Researcher: The target is dihydrofolate reductase from Bacteroidales, possibly just one domain of it. Its sequence: MKISIIVAMAENGAIGFRNQLLYHIPEDLKRFKALTIGHTVVMGRNTYLSLPNGALPQRRNIVLSRTIKNITGCDVYVSLEEALHSCSEGEEVFIIGGEKVYRQAIPMVQRIYLTLIKRAPLQADAFFPKISIQQWDMSIKEERDGYSFIQYDRK
The binder is a 68-residue minibinder, and its starting sequence is: NELTEEEKDHQELAEAIRQAAERQAKKIKAANPKDHPALTRKQEARFDGFSPEDQEIGRKAFAFYLNQ

The two are predicted to dock like this:
């Protein structure tokens, strides 16, 4: 089993405000879909609530919650550990947010698919942990106008 | 006394539900400036596993933001 993070963040680490992505980037949405289709995604309940149409199609959706029993189109677990235990050894599992889930997942993740947005937001209340170059190799960087797609692999 | 971890979690959930309802209402109003259709079955089904209390929070918030 390979555990990856996929995240879009500003240069200051900001990932969200009031349970919403900070920026709408159509190419990033297409990239997210291309990477995750046919795979498992894991999210916190607030990230699930931020999805405009509920569960993401053509993917196994896992939502972490201690209080919600069932969500249509999703598997619900009380913890990240239990969720990952339900996954197959040969699959890639994508952690898609929010801040609390990213913090829990970082110690066990082999790859970070990062969209780095080169515009600081006016407001943010959710942040991604600092990515240390001592722990992570940048294996891919694709420049765009105003953002970059970056792939980090754990050393 | 301070809120328990369970009470804090429920407050965070209720706020997330209200924010989701606000976003949905704003999107519906922008797409339908003269008509305000109710949530579709598909949109409502996303809450089927939530408590009746939390589902009611969502419905009340949606109605509130739709009428602003």
């Amino acid at each position: 089993m390979k555990i990856s993070i996929i995240v879009a963040m500003a240069e200051n680490g900001a990932i969200g405000f009031r349970n919403q992505l900070l920026y709408h980037i159509p190419e990033d949405l297409k990239r997210f879909k291309a990477l995750t289709i046919g795979h498992t995604v894991v999210m916190g309940r607030n990230t699930y609530l931020s999805l405009p149409n509920g569960a993401l199609p053509q993917r196994r959706n896992i939502v972490l919650s201690r209080t919600i029993k069932n969500i249509t189109g999703c598997d619900v677990y009380v913890s990240l550990e239990e969720a990952l235990h339900s996954c197959s050894e040969g699959e890639e599992v994508f952690i898609i947010g929010g801040e609390k889930v990213y913090r829990q997942a970082i110690p066990m993740v082999q790859r970070i698919y990062l969209t780095l947005i080169k515009r600081a937001p006016l407001q943010a209340d959710a942040f991604f942990p600092k990515i240390s170059i001592q722990q992570w190799d940048m294996s891919i960087k694709e420049e765009r106008d105003g953002y970059s797609f970056i792939q980090y692999d754990r050393k | 006394n301070e809120l328990t971890e369970e009470e804090k979690d429920h407050q965070e959930l209720a706020e997330a539900i209200r924010q989701a309802a606000e976003r949905q209402a704003k999107k519906i109003k922008a797409a339908n400036p003269k008509d305000h259709p109710a949530l579709t079955r598909k949109q409502e089904a996303r809450f089927d596993g939530f408590s009746p209390e939390d589902q009611e929070i969502g419905r009340k918030a949606f109605a509130f933001y739709l009428n602003q």
Where does it sit, and how far can the answers be trusted?

Modeller: It sits on a patch built from target helix residues R45, N46, Y48, L49, S50 and K100, and from loops at R18 to Q20, L51 to G54 and T67 to I71. That patch mixes positive charge, greasy side chains and exposed backbone. The binder meets it with helix 1, helix 2 and the loop after helix 2. D9 and E12 form salt bridges with R45 and K100, R46 hydrogen-bonds to target backbone, and F47 and F50 supply greasy contact. The structures and the effects of every edit are computed from models of the interface; no experiment stands behind them.

Researcher: The first variant carries A16V, A20V and N32D. The two alanines are in helix 1, and N32 is in the loop after it. What happens?

Modeller: It scores above the starting design and becomes the parent. A16 only grazes the target's N19, N46 and L49, and A20 only grazes L49; as valines, both make firm contact with those same residues. Position 32 has no steady contact before or after. Some contacts disappear elsewhere, including F47 against the target's L49. A likely reason for the net gain is that valine's extra greasy bulk fills space alanine leaves open, though N32D isn't tested apart.

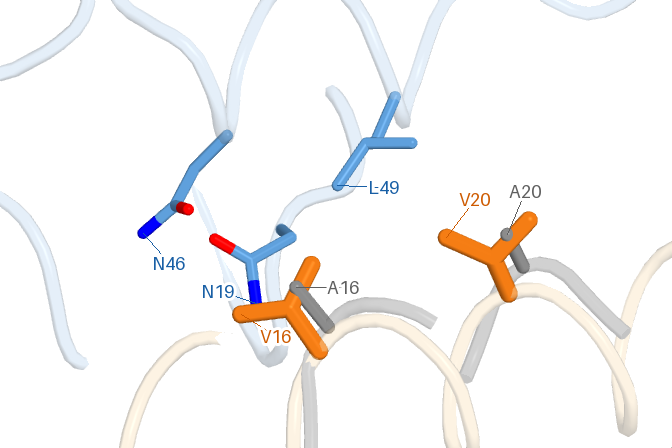
Edits A16V and A20V beside the target's N19, N46 and L49, with the old side chains in gray, the new ones in orange and the target in blue. Each close-up shows one of several predicted models, with close polar atoms joined by dashes; the discussion ignores those that don't recur across predictions.

Researcher: Next, two more helix 1 positions: L13F and Q19I. L13 lies against the target's R45 and I68. Q19 lies against R18 and hydrogen-bonds to N19.

Modeller: The modelled interaction gets stronger again, and both edits are carried forward. F13 keeps its contact with R45 and now covers L49 instead of I68. I19 stays against R18 but gives up the hydrogen bond to N19, which the binder's R23 picks up. The larger aromatic face at 13 probably suits the mixed surface of R45 and L49. The two edits come together, so their shares are unknown.

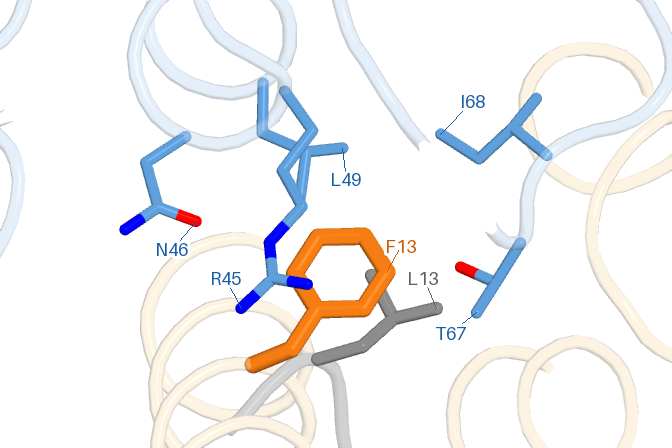
Edit L13F, with the target's R45, N46, L49, T67 and I68.

Researcher: What about E44K in helix 2 with S51L in the loop that follows? E44 has no steady contact, and S51 just brushes the target's T67.

Modeller: This variant is predicted to bind far worse, so the parent stays. The model can't place the complex with confidence, which leaves no new contacts to read. E44K reverses a charge and S51L swaps a small polar side chain for a greasy one. Either might disturb the binder, but the old contacts are too slight to explain so large a drop.

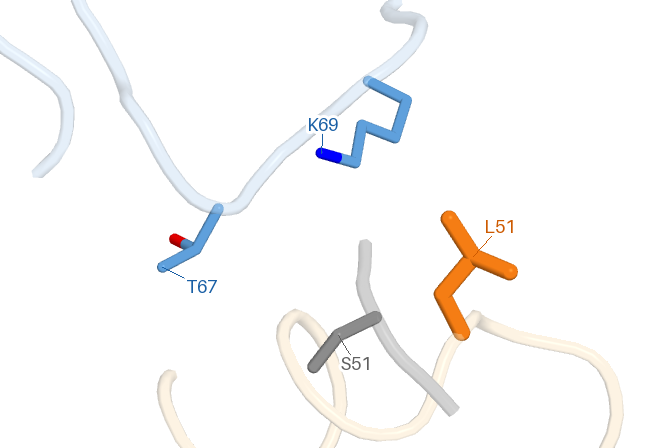
Edit S51L, near the target's T67 and K69.

Researcher: Then H10L and I28V, both in helix 1, and neither in steady contact with the target.

Modeller: It scores far below the parent, which is kept. The placement is again uncertain, and no target contact is known to be lost. The contacts simply don't explain this one.

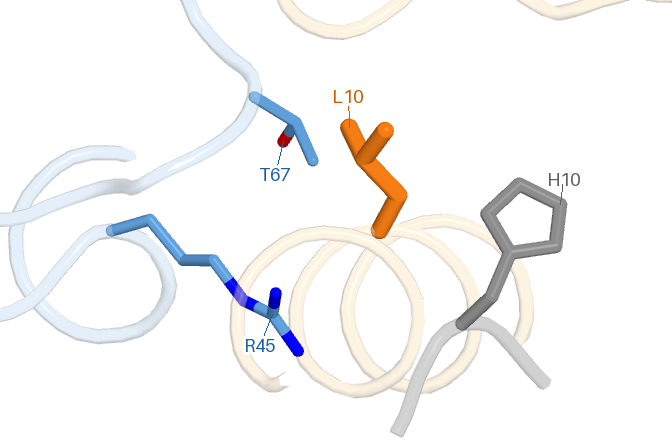
Edit H10L, with the variant laid onto the earlier design's pose near the target's R45 and T67.

Researcher: The next variant has V20Y, Q24N and K27N along helix 1. V20 is one of the new valines, resting on the target's L49, while Q24 and K27 lightly touch P52.

Modeller: The modelled interaction gets much weaker, and the parent is unchanged. No reliable pose shows where the new side chains go. Tyrosine is far bulkier than valine, so it may not fit against L49. The two asparagines are also shorter than what they replace, and the trio can't be separated.

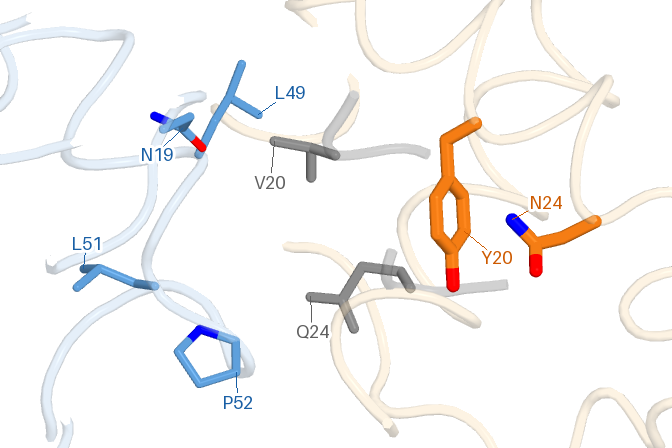
Edits V20Y and Q24N, with the variant laid onto the earlier design's pose near the target's N19, L49, L51 and P52.

Researcher: Now the loop after helix 2, with G49H and F50Q. In the parent, G49 pairs backbone to backbone with the target's K69, and F50 covers L49 and I68.

Modeller: It is predicted to bind far worse, and neither edit is kept. The modelled position is too unsure to list contacts. Glutamine is polar, so it probably makes a poor substitute for phenylalanine against two greasy residues. Histidine also adds bulk where glycine has none. Either edit, or both, could be responsible.

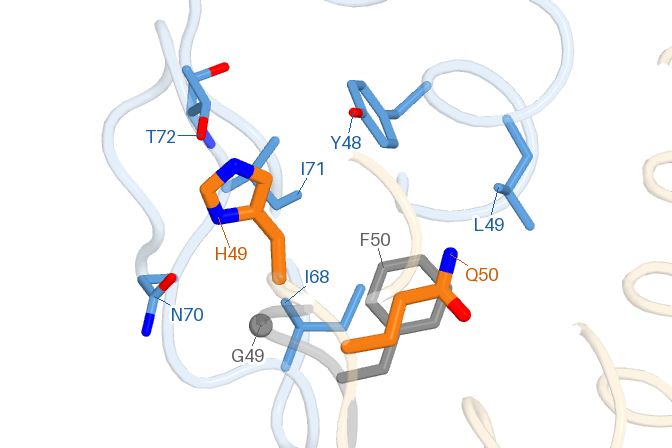
Edits G49H and F50Q, with the variant laid onto the earlier design's pose near the target's Y48, L49, I68, N70, I71 and T72.

Researcher: E12N and V20K go back to helix 1. E12 holds a salt bridge with the target's K100, and V20 still rests on L49.

Modeller: This one scores far below the parent, which remains in place. The complex has no dependable pose. Asparagine carries no charge, so it can't keep the salt bridge with K100, and lysine puts a charge where valine meets a greasy leucine. Both changes look unfavorable on plain chemistry, but the result belongs to the pair.

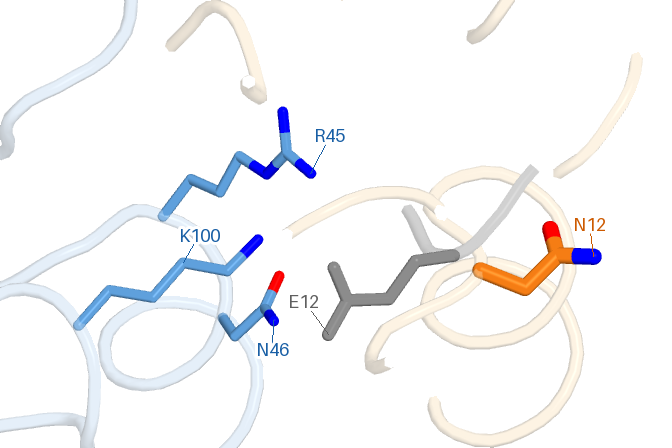
Edit E12N, with the variant laid onto the earlier design's pose near the target's R45, N46 and K100.

Researcher: F50Q returns, this time with K42S in helix 2. K42 lightly touches the target's N53.

Modeller: The modelled interaction is much weaker here too, and the parent holds. Its pose can't be trusted. Losing the greasy contact of F50 with L49 and I68 is again a plausible cause. K42S removes a long, charged side chain as well, so F50Q still isn't isolated.

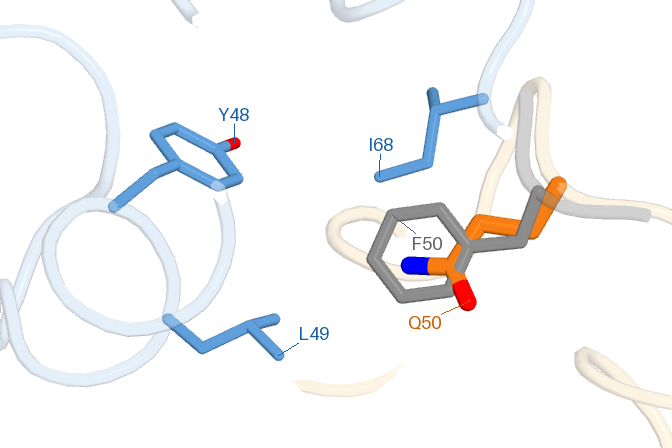
Edit F50Q, with the target's Y48, L49 and I68.

Researcher: T40I in helix 2 and F64K in helix 3 both lie away from the target. Do they matter?

Modeller: They do: the pair scores below the parent, though the drop is smaller than the recent ones, and neither edit is carried forward. Neither position has steady contact before or after. The binder's R46 even gains contact with the target's Y48, so the interface gives no reason for the loss.

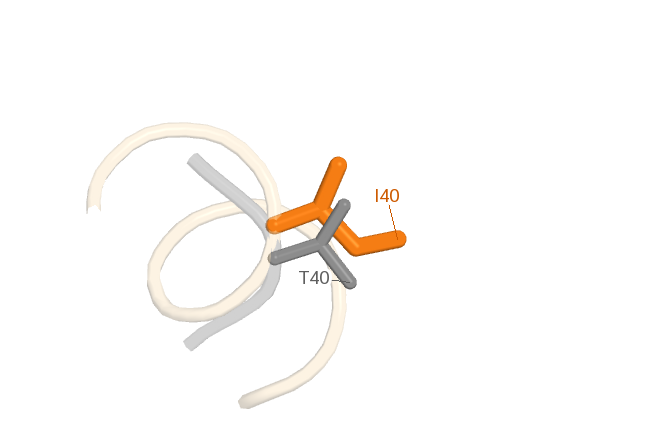
Edit T40I, with no target residue close enough to be drawn.

Researcher: Next come I17L in helix 1, which grazes the target's L49, and G49N in the loop.

Modeller: The variant is predicted to bind far worse, and the parent stays. Its placement is not confident. I17L is a mild swap between greasy side chains of equal size, whereas G49N puts a side chain on the glycine that pairs with K69. That makes G49N the likelier problem, but only by inference.

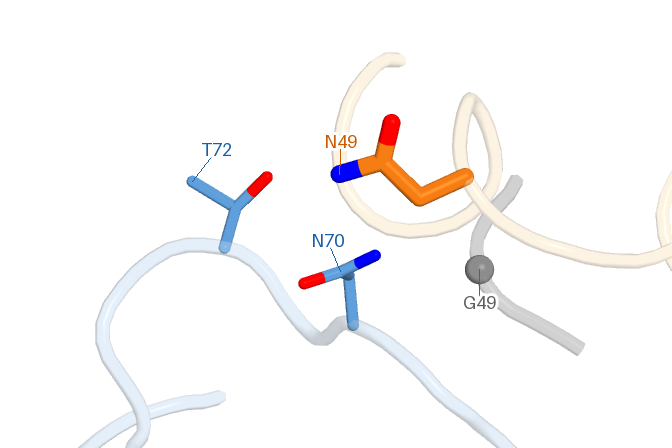
Edit G49N, near the target's N70 and T72.

Researcher: Three edits now: F13Y and E15F in helix 1, with G49I in the loop. F13 lies on the target's R45 and L49, and E15 passes close to R18.

Modeller: It falls far below the parent, so none of them is kept. No firm pose comes out. E15F removes a negative charge near the positive R18, and G49I again adds bulk at the glycine. F13Y keeps the aromatic ring and adds a polar group. The trio hides which change matters most.

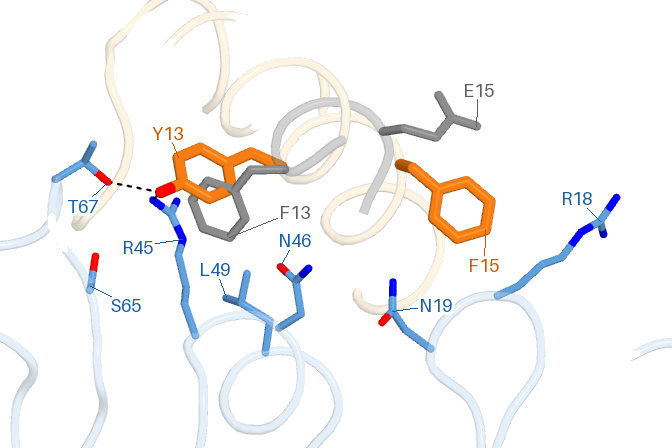
Edits F13Y and E15F, with the target's R18, N19, R45, N46, L49, S65 and T67.

Researcher: R23I, F50Q and D54H touch helix 1, the loop and helix 3. R23 hydrogen-bonds to the backbone of the target's R18 and N19 and to the N19 side chain, and it also lies on Q20. D54 grazes T67.

Modeller: The modelled interaction gets much weaker, and the parent is retained. The model offers no trustworthy arrangement. Isoleucine can't form the hydrogen bonds arginine makes through its side chain, and F50Q costs greasy surface once more. D54H also removes a negative charge, so the blame stays shared.

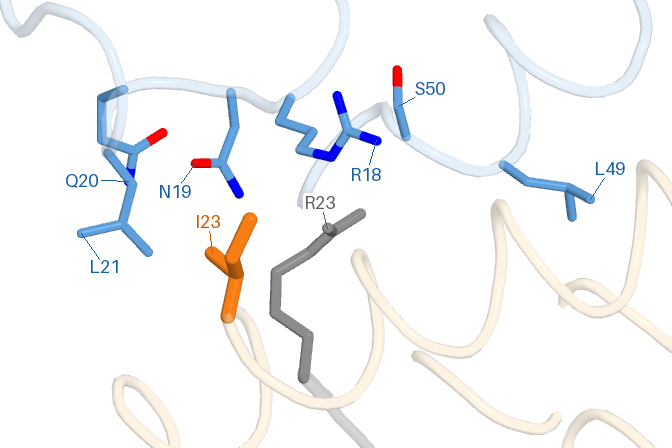
Edit R23I, with the target's R18, N19, Q20, L21, L49 and S50.

Researcher: T40I comes back, now with G58F and R59F in helix 3. None of these positions has steady contact with the target.

Modeller: This variant scores far above the parent and replaces it, so all three edits are carried forward. They still don't touch the target. The one recorded contact change is that F47 meets the target's L49 again, which seems too little to explain so large a gain. An indirect effect through the binder itself is possible. T40I is evidently not harmful in every setting.

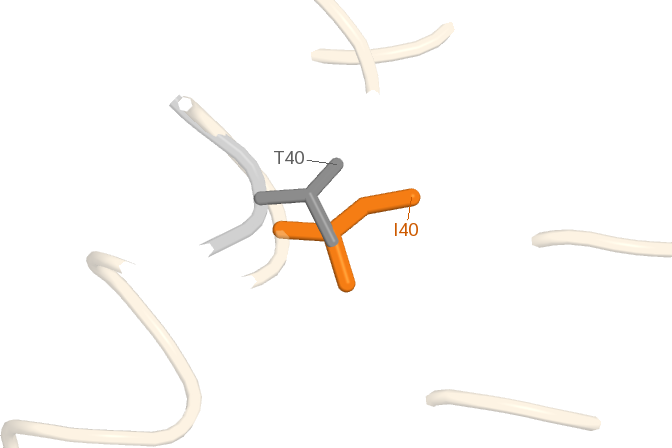
Edit T40I, with no target residue close enough to be drawn.

Researcher: On that new parent, E22R, K42R and R46M. E22 sits near the target's R18 and K42 near N53. The R46 side chain hydrogen-bonds to the backbone of Y48 and L51 and to the Y48 side chain.

Modeller: It is predicted to bind far worse, and the parent stands. R42 does gain a hydrogen bond to N53, but R22 brings a positive charge close to the positive R18. M46 rests on L49 and loses all of R46's hydrogen bonds. Repulsion and lost polar contact are both reasonable causes, and they arrive together.

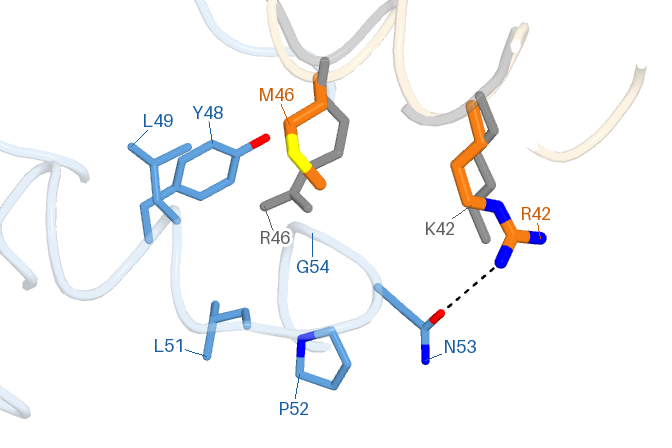
Edits R46M and K42R, with the target's Y48, L49, L51, P52, N53 and G54.

Researcher: K27Q in helix 1 with G49Y in the loop? K27 brushes the target's P52, and G49 still pairs with the backbone of K69.

Modeller: The score lands far below the parent, which doesn't change. The pose is too uncertain to interpret. Tyrosine is a large side chain to place at that glycine, so crowding is a fair guess. K27Q removes a charge too, and can't be ruled out.

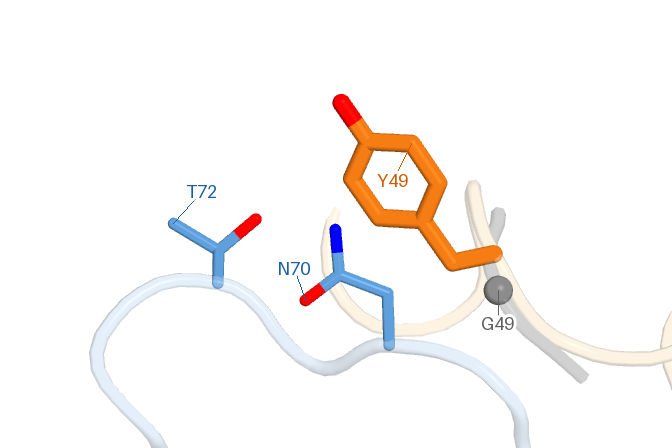
Edit G49Y, near the target's N70 and T72.

Researcher: Q43I in helix 2 and D54N in helix 3 are both at light contacts, with the target's P52 and T67.

Modeller: The modelled interaction weakens sharply, and neither edit is kept. The complex can't be placed reliably. D54N removes a charge while barely changing size, and Q43I trades a polar side chain for a greasy one. Two such light contacts don't account for the size of the loss.

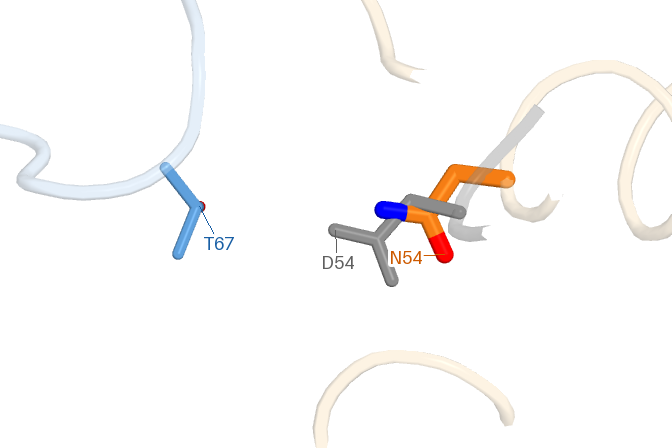
Edit D54N, beside the target's T67.

Researcher: E15N and D54F: one acid in helix 1 near the target's R18, the other in helix 3 near T67.

Modeller: This variant is also predicted to bind far worse, leaving the parent as it was. Both positions lose their slight contacts. Yet F13 gains contact with I68, and E22 forms a salt bridge with R18. The visible contacts don't explain the result; the loss of two negative charges is only a possible factor.

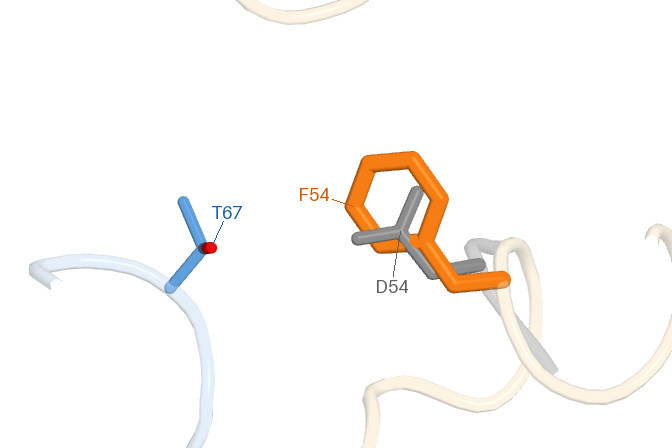
Edit D54F, beside the target's T67.

Researcher: Q11L in helix 1 has no steady contact to start from, and Q43Y in helix 2 begins with a light touch on the target's P52.

Modeller: Together they score above the parent, and both are carried forward. Neither new side chain holds the target steadily. The gains are elsewhere: E22 forms a salt bridge with R18, R23 hydrogen-bonds to the backbone of L49, and K42 hydrogen-bonds to N53. These polar contacts fit a stronger modelled interaction, but how the two edits bring them about is unclear.

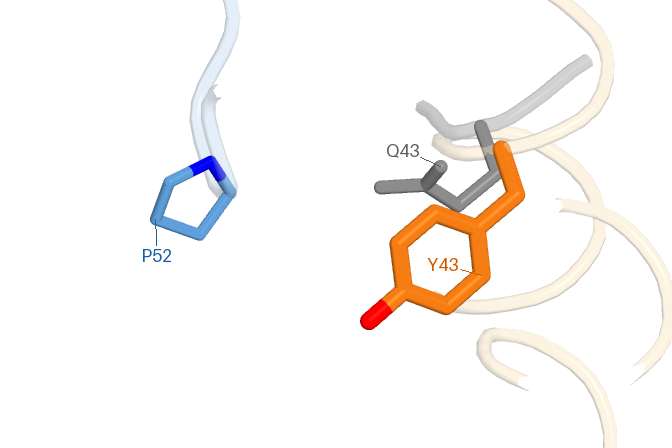
Edit Q43Y, near the target's P52.

Researcher: Which design is the overall best, then?

Modeller: This last variant is. It scores far above the starting design, and its modelled interface is confident. Its sequence: NELTEEEKDHLEFAEVIRIVAERQAKKIKAADPKDHPALIRKYEARFDGFSPEDQEIFFKAFAFYLNQ

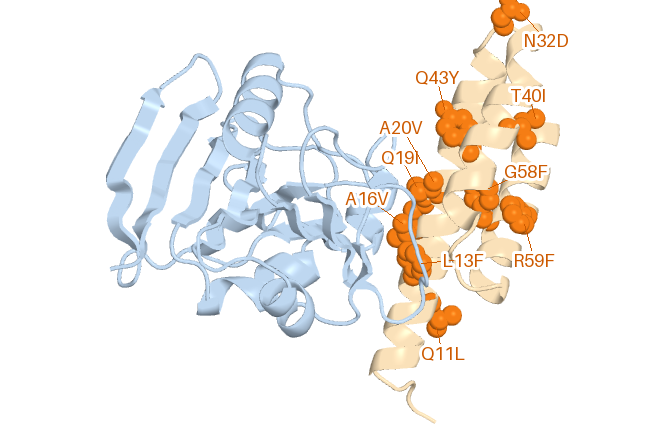
The whole final complex, with the target in pale blue, the binder in pale orange and the side chains that differ from the start shown as orange spheres.

Researcher: What does this target want from a binder?

Modeller: The predictions favor acids facing its positive charges: D9 toward R45 and K100, E12 toward K100, and E22 toward R18. Variants that replace E12 or E22 score far lower, though always with other edits present. E15, near R18, shows the same pattern.

Between those charges, they favor greasy side chains of fitting size. V16 and V20 rest around N19, N46 and L49, F13 covers R45 and L49, and F47 and F50 add more cover on L49. Tyrosine and lysine at 20 both appear in much weaker variants, as does glutamine at 50 in all three of its trials.

Long side chains that reach target backbone also look valuable: R23 toward R18, N19 and L49, and R46 toward Y48 and L51. Greasy replacements at either position come with large losses. G49 is best left as glycine, since histidine, asparagine, isoleucine and tyrosine there all sit in far weaker variants, each with a partner edit.

Researcher: And away from the contacts?

Modeller: Don't treat those positions as free. T40I, G58F and R59F bring a large predicted gain without touching the target, while H10L with I28V brings a large loss. D54 barely touches T67, yet all three variants that change it fall far behind. Because nearly every lesson comes from combined edits, testing them singly is the sensible way to firm them up.